Client: My target is the chloroplast ATP synthase epsilon chain: MTLHLCVLTPNRIVWDSEVEEIILSTNSGQIGVLRNHAPIATAVDIGILRIRLKGQWSTMALMGGLARIGNNKIIILVNDAEKSSDIDPQEARQTLETAEANSRKAEGKRKRIEADLALRRARTRVEVINFIS

My starting antibody Fv is: VH: EVQLVQSGAEVKKPGASVKVSCKASGYTFTENVMHWVRQAPGQGLEWIGYIFPRYNTATYRRKFQGRVTMTADTSTSTVYMELSSLRSEDTAVYYCARLVLTVDYLVLDYWGQGTLVTVSS VL: DVQVTQSPSSLSASVGDRVTITCRSSQSLYHSFLGNLLSWYLHKPGKAPQLLIYEASNRFSGVPDRFSGSGSGTDFTLTISSLQPEDFATYYCQQGLYIPFTFGQGTKVEIK

Here is the predicted structure of the unmutated complex.
Amino acid sequence: MTLHLCVLTPNRIVWDSEVEEIILSTNSGQIGVLRNHAPIATAVDIGILRIRLKGQWSTMALMGGLARIGNNKIIILVNDAEKSSDIDPQEARQTLETAEANSRKAEGKRKRIEADLALRRARTRVEVINFIS
Amino acid sequence: EVQLVQSGAEVKKPGASVKVSCKASGYTFTENVMHWVRQAPGQGLEWIGYIFPRYNTATYRRKFQGRVTMTADTSTSTVYMELSSLRSEDTAVYYCARLVLTVDYLVLDYWGQGTLVTVSS
Amino acid sequence: DVQVTQSPSSLSASVGDRVTITCRSSQSLYHSFLGNLLSWYLHKPGKAPQLLIYEASNRFSGVPDRFSGSGSGTDFTLTISSLQPEDFATYYCQQGLYIPFTFGQGTKVEIK
């Protein structure tokens, strides 16, 4: 039985194919998933999804969500996802600088939470670009 | 047992705002998505949007963008939908509904009892 | 937006009758992983909509076996094999593959 990955956002299917392996960032760390993995239900943290297909790795930025694994199926529902090829490197680096500045300025509990989330998202997008390089 | 219990009926004037609540129980609130759907009198069901409670982030149908805000309070397992700049056309029963994701299916399985919002002068 | 269209808009039937409602989607609802993402709901005024059928043909927990769903791709059918008094309601199909989620206009099943 082959392993099948489906990554969804509310707007579209981002990935839908057989895969050899994924490396998924969860709130308790990275997990690697190969065929015949035991069932998992987990939150997916803001972070990188790595996908191995035909011996090659692809990367994707995930903006948080849910994952379900079982019966050689992986389904991931996320707020947003960006393939490394869809990220403009200059825009990503500029967004990170802005998020860092906003994090330093943020006052009050709500604004600090919002700034922290924006910073984590911006860092993840830059990290994905660096895997390409 | 999964339950979604919504706040009571509301009567509003045009131009006002309404905030409807939906309290969830019987499942892990932060590991599921909540949708909002409405039904105007004599009309079918119309999807409004959804919220991821874990991240307090939402997506709205384009026609509601700019007038609707969805939020979640994970400490009380409650989602809220606020609709502003109300018009008579917003008179409807508003439902929350849980989206369940498994490896085998993706479906709105349990719905709240509905909240009637009436917009009249 | 993906449109789903139900037929008929209303029908009159007696207890014990076989009832068939159709739903046609403007695009295929088949997903190789998730199957056909078409659901059927029962709705009575003043009550929450109730899920009957998901993925075109699977009965939701607690739904009587007189309810069955069939179809794939763009054409789907809900069948009630022997109508009961509690089945007089409005029925909706709903596609769940594309955002925005869209519902059929409804089929009202009335007592004859």
């Amino acid at each position: 039985m082959t392993l099948h990955l489906c990554v969804l956002t509310p707007n579209r299917i981002v990935w839908d194919s057989e895969v050899e392996e994924i490396i998924l960032s969860t709130n308790s760390g990275q997990i690697g998933v190969l065929r015949n993995h035991a069932p998992i239900a987990t939150a997916v943290d803001i972070g990188i999804l790595r996908i191995r297909l035909k011996g090659q790795w692809s990367t994707m930025a995930l903006m948080g969500g849910l994952a379900r694994i079982g019966n050689n199926k992986i389904i991931i529902l996320v707020n947003d996802a960006e393939k490394s090829s869809d990220i403009d490197p200059q825009e990503a680096r500029q967004t990170l600088e802005t998020a860092e500045a906003n994090s330093r300025k943020a006052e009050g509990k709500r604004k600090r939470i919002e700034a922290d989330l924006a910073l984590r998202r911006a860092r993840t997008r830059v990290e994905v670009i660096n895997f390409i390089s | 047992e999964v339950q979604l219990v919504q706040s009571g009926a509301e009567v509003k004037k045009p131009g006002a705002s309404v905030k409807v609540s939906c309290k969830a129980s019987g499942y892990t609130f932060t590991e599921n998505v909540m949708h909002w759907v409405r039904q105007a009198p004599g009309q079918g069901l119309e999807w409004i949007g959804y919220i991821f409670p874990r991240y307090n982030t939402a997506t709205y149908r384009r026609k509601f963008q700019g007038r609707v805000t969805m939020t979640a309070d994970t400490s009380t397992s409650t989602v809220y939908m606020e609709l502003s700049s109300l018009r008579s056309e917003d008179t409807a029963v508003y439902y929350c509904a849980r989206l369940v994701l498994t490896v085998d299916y993706l479906v709105l399985d349990y719905w709240g009892q509905g909240t009637l919002v009436t917009v009249s002068s | 937006d993906v449109q789903v269209t139900q037929s008929p808009s209303s029908l009159s039937a007696s207890v014990g009758d076989r009832v068939t409602i159709t739903c046609r989607s403007s695009q295929s609802l088949y997903h190789s992983f998730l199957g056909n993402l078409l659901s059927w709901y029962l709705h009575k005024p003043g009550k929450a909509p109730q899920l009957l059928i998901y993925e075109a043909s699977n009965r939701f927990s607690g739904v009587p076996d007189r309810f069955s769903g069939s179809g794939s791709g763009t054409d789907f059918t809900l069948t009630i094999s022997s109508l009961q008094p509690e089945d007089f309601a409005t029925y909706y199909c709903q596609q769940g593959l594309y955002i925005p989620f869209t519902f059929g206009q409804g089929t009202k099943v009335e007592i004859k």

Where do they meet?

Consultant: Every structure and binding effect here is computed, not measured. Numbering is sequential along each chain; antibody residues carry VH or VL, and unlabelled residues are the target's.

The site spans several strands and adjoining loops. In CDR-H3, VH Leu101 and VH Val103 lie against Arg68, while VH Asp104 pairs with Lys73. VH Phe52 covers Leu66 and Leu77, CDR-L1 reaches Cys6 and Ile75, and CDR-L3 meets Pro10.

Client: How does VH p.Asn32Ile compare with the starting sequence?

Consultant: It probably underperforms it by far. This CDR-H1 asparagine only grazes Leu66, yet with isoleucine the antibody cannot be placed reliably. Direct contacts don't explain the loss.

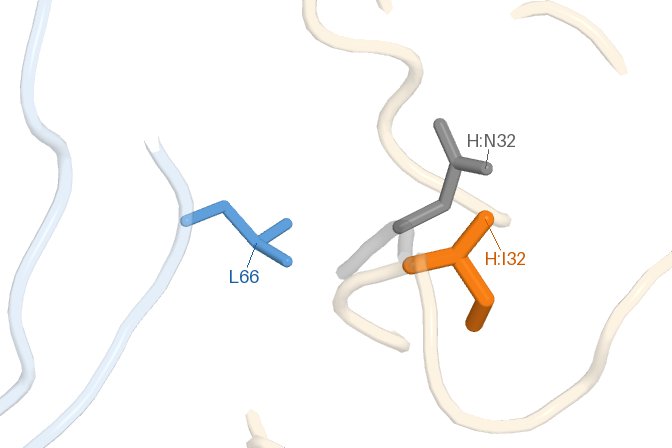
VH p.Asn32Ile beside Leu66, with the old side chain gray, the new one orange and target residues blue. Each close-up shows one of several predicted models, with close polar atoms joined by dashes; the text goes by what most predictions agree on, which may be fewer bonds.

Client: Stronger or weaker with VH p.Val103Tyr?

Consultant: Weaker, by prediction. Valine fits against Arg68, Ile69, Gly70 and Lys73. Tyrosine keeps all but Lys73, and VL Leu34 leaves Ile75, suggesting that the ring is too bulky here.

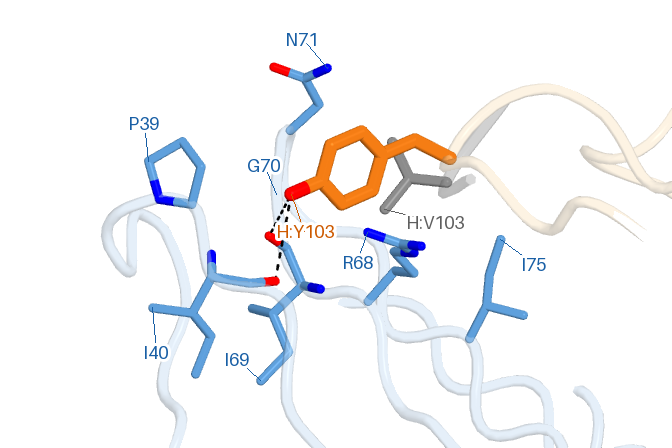
VH p.Val103Tyr with Arg68, Ile69, Gly70 and Ile75.

Client: If I introduce VH p.Leu101Glu, what happens to binding?

Consultant: Predicted binding decreases sharply. Leucine rests on Arg68 and Ile75 and hydrogen-bonds to Arg68 through its backbone, whereas the mutant has no dependable bound model. Burying a carboxylate beside Ile75 probably costs more than the nearby arginine repays.

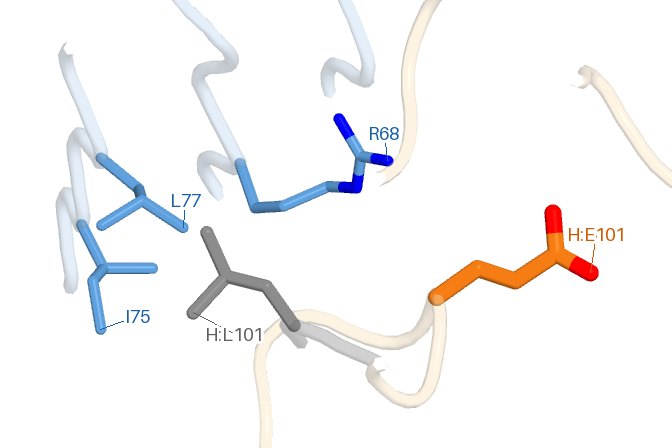
VH p.Leu101Glu overlaid on the starting pose, with Arg68, Ile75 and Leu77.

Client: Say we engineer in VL p.His31Thr. Gain, loss or no real change?

Consultant: A predicted gain, so this becomes the parent sequence. Histidine touches Cys6 and hydrogen-bonds to Asp16, while threonine holds no lasting contact. Its CDR-L1 neighbour VL Phe33 trades His4 and Lys73 for Leu8, and VH Thr59 leaves Pro10. The contacts offer no clear reason, though a smaller residue may let the loop settle.

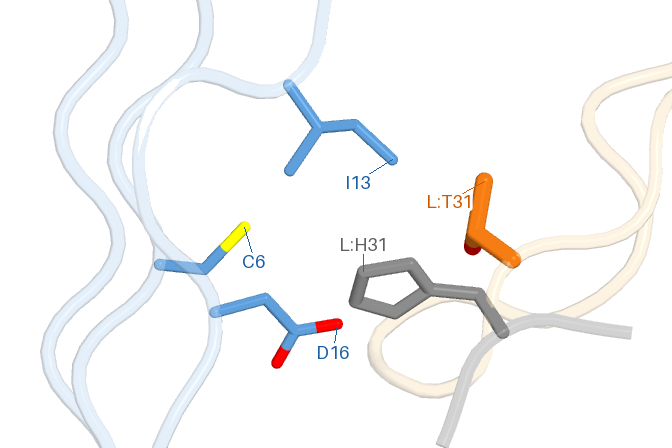
VL p.His31Thr with Cys6, Ile13 and Asp16.

Client: What's the binding outcome of VH p.Leu106Tyr?

Consultant: No meaningful shift is expected, so the parent sequence stays. This CDR-H3 leucine only brushes Leu77. Tyrosine reaches Leu8, while VL Phe33 moves from Leu8 to His4, Leu5 and Lys73. The rearrangement seems to bring no net benefit.

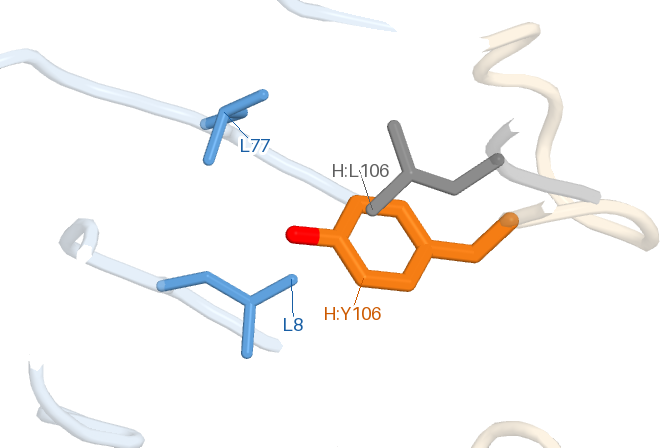
VH p.Leu106Tyr with Leu8 and Leu77.

Client: Is VH p.Val103Glu/VL p.Ile99Trp a poorer binder than the parent sequence?

Consultant: Yes, far poorer in the prediction. Glutamate gives up valine's packing and backbone hydrogen bond to Lys73 for a hydrogen bond to Asn71. In CDR-L3, tryptophan touches Pro10 and Asn11 but loses isoleucine's backbone bond with Pro10. Either mutation could be responsible.

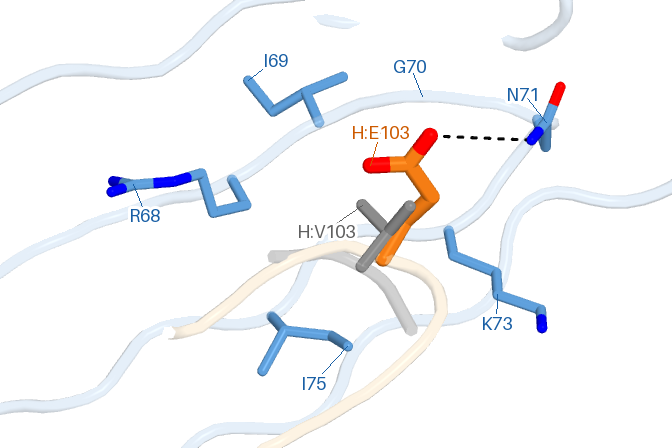
VH p.Val103Glu with Arg68, Gly70, Asn71 and Lys73.

Client: Evaluate VH p.Leu101Trp against the parent sequence.

Consultant: It is predicted to underperform. Tryptophan keeps leucine's contacts and adds Leu66, Ala67 and Leu77, but VL Leu34 loses Ile75 and VL Phe33 loses Leu8. The large ring may gain its contacts at the light chain's expense.

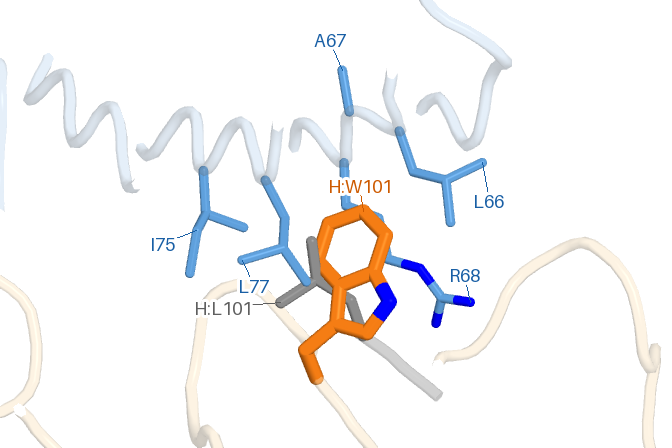
VH p.Leu101Trp with Leu66, Ala67, Arg68, Ile75 and Leu77.

Client: Pick the word for VH p.Asn32Pro: stronger or weaker?

Consultant: Much weaker, as modelled. Both residues merely skim Leu66, but VH Glu31 exchanges its backbone hydrogen bond to Arg68 for a salt bridge, and VH Leu101 stops packing against that arginine. Since isoleucine also fares badly, asparagine may support the loop's shape.

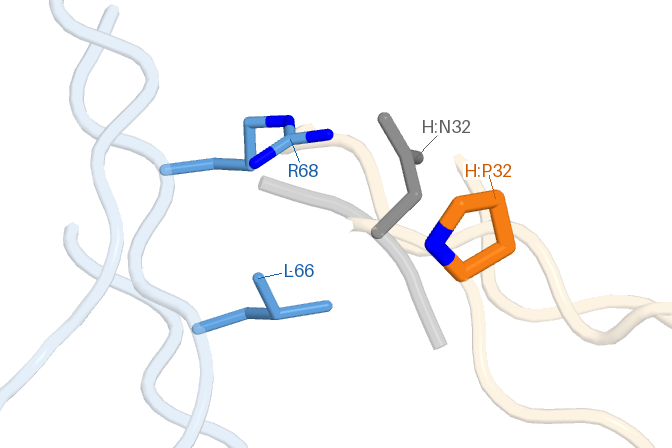
VH p.Asn32Pro with Leu66 and Arg68.

Client: What happens if I introduce VL p.Phe33Tyr?

Consultant: Computed binding increases, and the mutation is carried forward. Phenylalanine lies on Cys6, Leu8 and Ile13. Tyrosine instead spans His4, Cys6, Lys73, Ile74 and Ile75, with its backbone hydrogen-bonded to Asp16. The benefit plausibly comes from this seating across neighbouring strands.

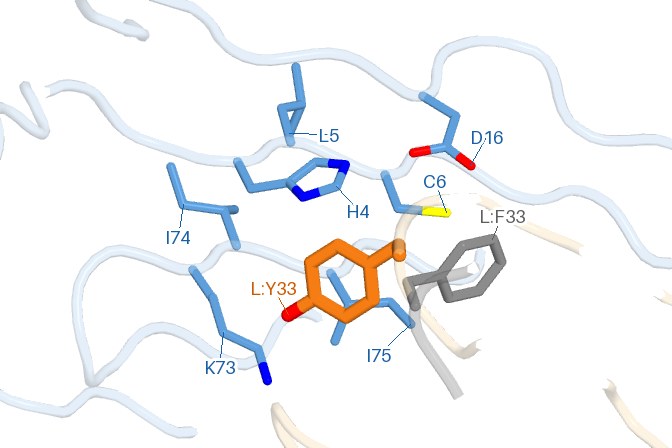
VL p.Phe33Tyr with His4, Cys6, Asp16, Lys73 and Ile75.

Client: Suppose we make VH p.Asn32Phe/VL p.Tyr33Leu. Gain, loss or neither?

Consultant: A large predicted loss. Phenylalanine, like asparagine, hardly meets Leu66. Leucine retains most of tyrosine's packing but loses Ile74 and the Asp16 bond. The other VH Asn32 mutants cast suspicion on phenylalanine, although the two effects can't be separated.

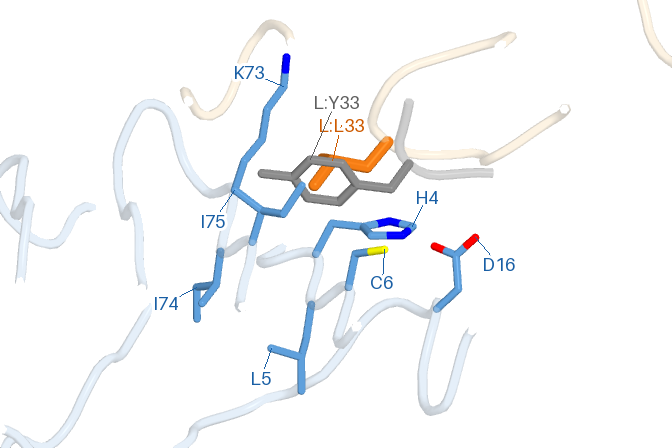
VL p.Tyr33Leu with His4, Cys6, Asp16, Ile74 and Ile75.

Client: What's the outcome of VH p.Glu31Pro/VL p.Tyr33Arg?

Consultant: A steep reduction in expected binding. In the parent sequence, glutamate holds Arg68 by a salt bridge and a backbone hydrogen bond, and tyrosine bridges the strands. The mutant yields no trustworthy pose. Proline may distort CDR-H1, or arginine's charge may sit poorly near Lys73 and Ile75.

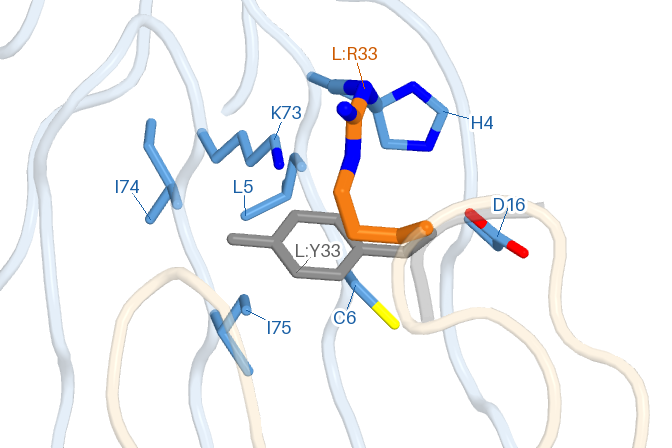
VL p.Tyr33Arg with Cys6, Asp16, Lys73 and Ile75.

Client: Is VH p.Leu101Ile/VL p.Ile99Leu a poorer binder?

Consultant: No, it is predicted to be equivalent, and the parent sequence stands. VH Ile101 keeps Arg68 and Ile75, swapping Leu66 for Leu77. VL Leu99 still touches Pro10 but loses the backbone bond and the Asn11 contact. Both mutations preserve size and hydrophobicity, which probably explains the tolerance.

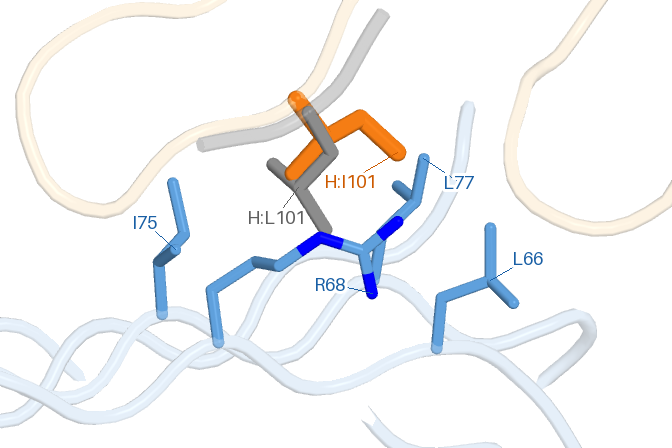
VH p.Leu101Ile with Leu66, Arg68, Ile75 and Leu77.

Client: How does VH p.Arg54Val/VL p.Tyr33Met compare with the parent sequence?

Consultant: It probably outperforms it, and both mutations are kept. In CDR-H2, valine retains arginine's contact with Ala43 but not Asn27, while VH Tyr55 gains a hydrogen bond to the Asp45 backbone and VH Tyr50 one to Asn79. Methionine preserves tyrosine's contacts and adds Leu5, perhaps because a flexible chain follows the surface more closely. Neither mutation can be credited alone.

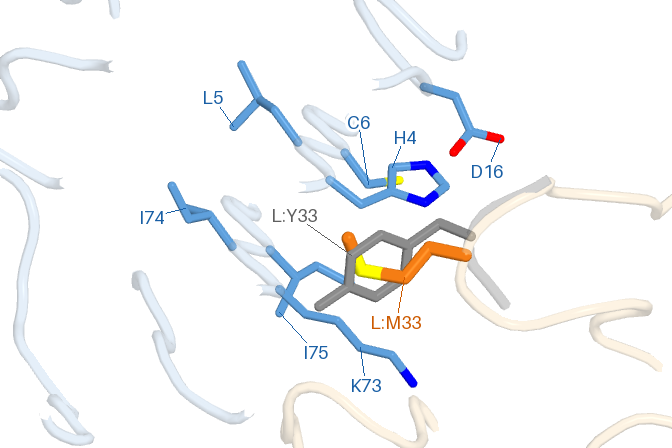
VL p.Tyr33Met with His4, Leu5, Cys6, Lys73 and Ile75.

Client: Stronger or weaker for VH p.Asp104Gly?

Consultant: Weaker, by prediction, so aspartate stays. It forms a salt bridge with Lys73, whereas glycine makes no persistent contact and may loosen CDR-H3. New hydrogen bonds from VL Ser32 to His4 and Asp16 apparently don't compensate.

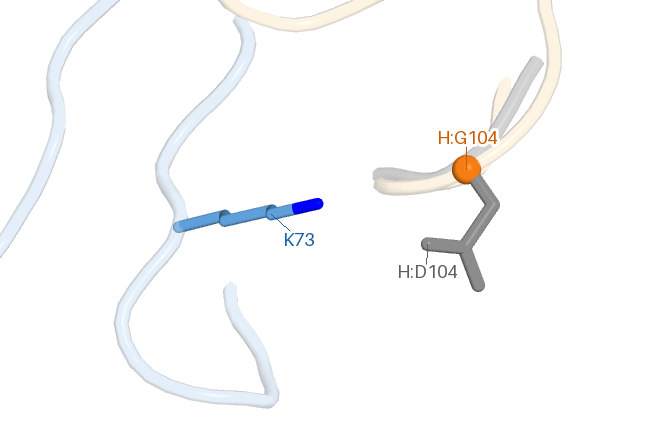
VH p.Asp104Gly with Lys73.

Client: If I introduce VL p.Ile99Ala, what happens?

Consultant: Modelled binding increases, and alanine joins the parent sequence. It keeps both the packing and the backbone hydrogen bond that isoleucine makes with Pro10. VH Thr59 regains Pro10, VH Phe52 adds Val78 and VH Tyr55 adds Ala43, though VH Tyr50 loses its bond to Asn79. Less bulk may let the heavy chain sit closer.

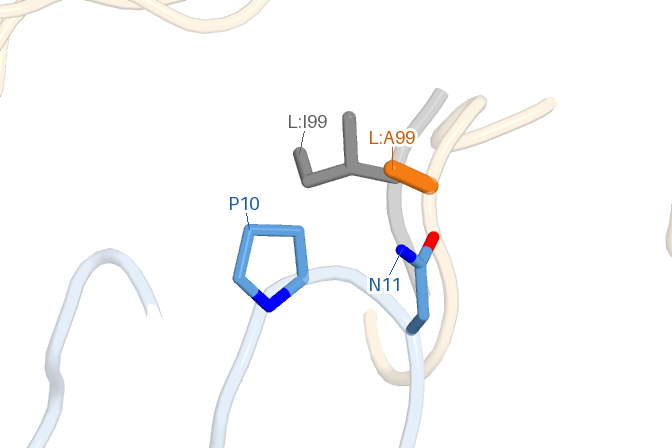
VL p.Ile99Ala with Pro10 and Asn11.

Client: Which design ranks best overall?

Consultant: The one combining VH p.Arg54Val with VL p.His31Thr/p.Phe33Met/p.Ile99Ala. Its interface is confidently modelled, and it is predicted to bind far better than the start: VH: EVQLVQSGAEVKKPGASVKVSCKASGYTFTENVMHWVRQAPGQGLEWIGYIFPVYNTATYRRKFQGRVTMTADTSTSTVYMELSSLRSEDTAVYYCARLVLTVDYLVLDYWGQGTLVTVSS VL: DVQVTQSPSSLSASVGDRVTITCRSSQSLYTSMLGNLLSWYLHKPGKAPQLLIYEASNRFSGVPDRFSGSGSGTDFTLTISSLQPEDFATYYCQQGLYAPFTFGQGTKVEIK

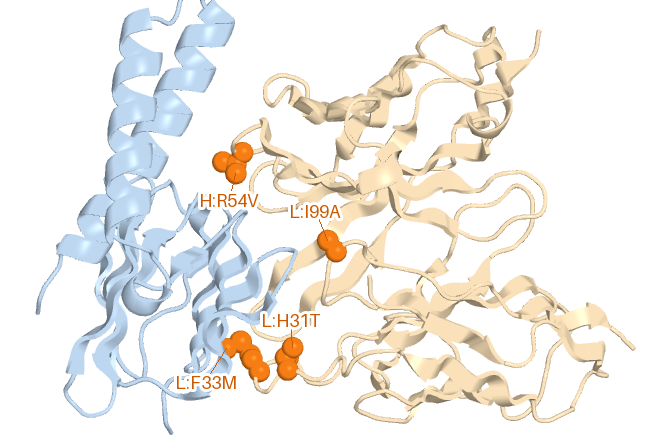
The whole final complex, with the target pale blue, the binder pale orange and side chains that differ from the start as orange spheres.

Client: So what does this target want from a binder?

Consultant: The predictions favor moderately sized hydrophobic side chains on its strands: VH Leu101 over Leu66, Arg68 and Ile75, VH Val103 beside it, and VH Asp104 supplying a negative charge for Lys73. At VL 33, tyrosine beats phenylalanine, and methionine together with VH Val54 does better still. The aromatic VH Phe52 and VH Tyr55 also carry much of the interface, though no mutant tests them.

They also favor small residues at VL 31 and VL 99, along with backbone hydrogen bonds to Arg68, Asp16 and Pro10. They disfavor large rings at VH 101 or VH 103, glutamate at VH 101 and possibly VH 103, and losing the Lys73 salt bridge. VH Asn32 looks worth keeping despite its minimal contact, since every mutant replacing it ranks far lower.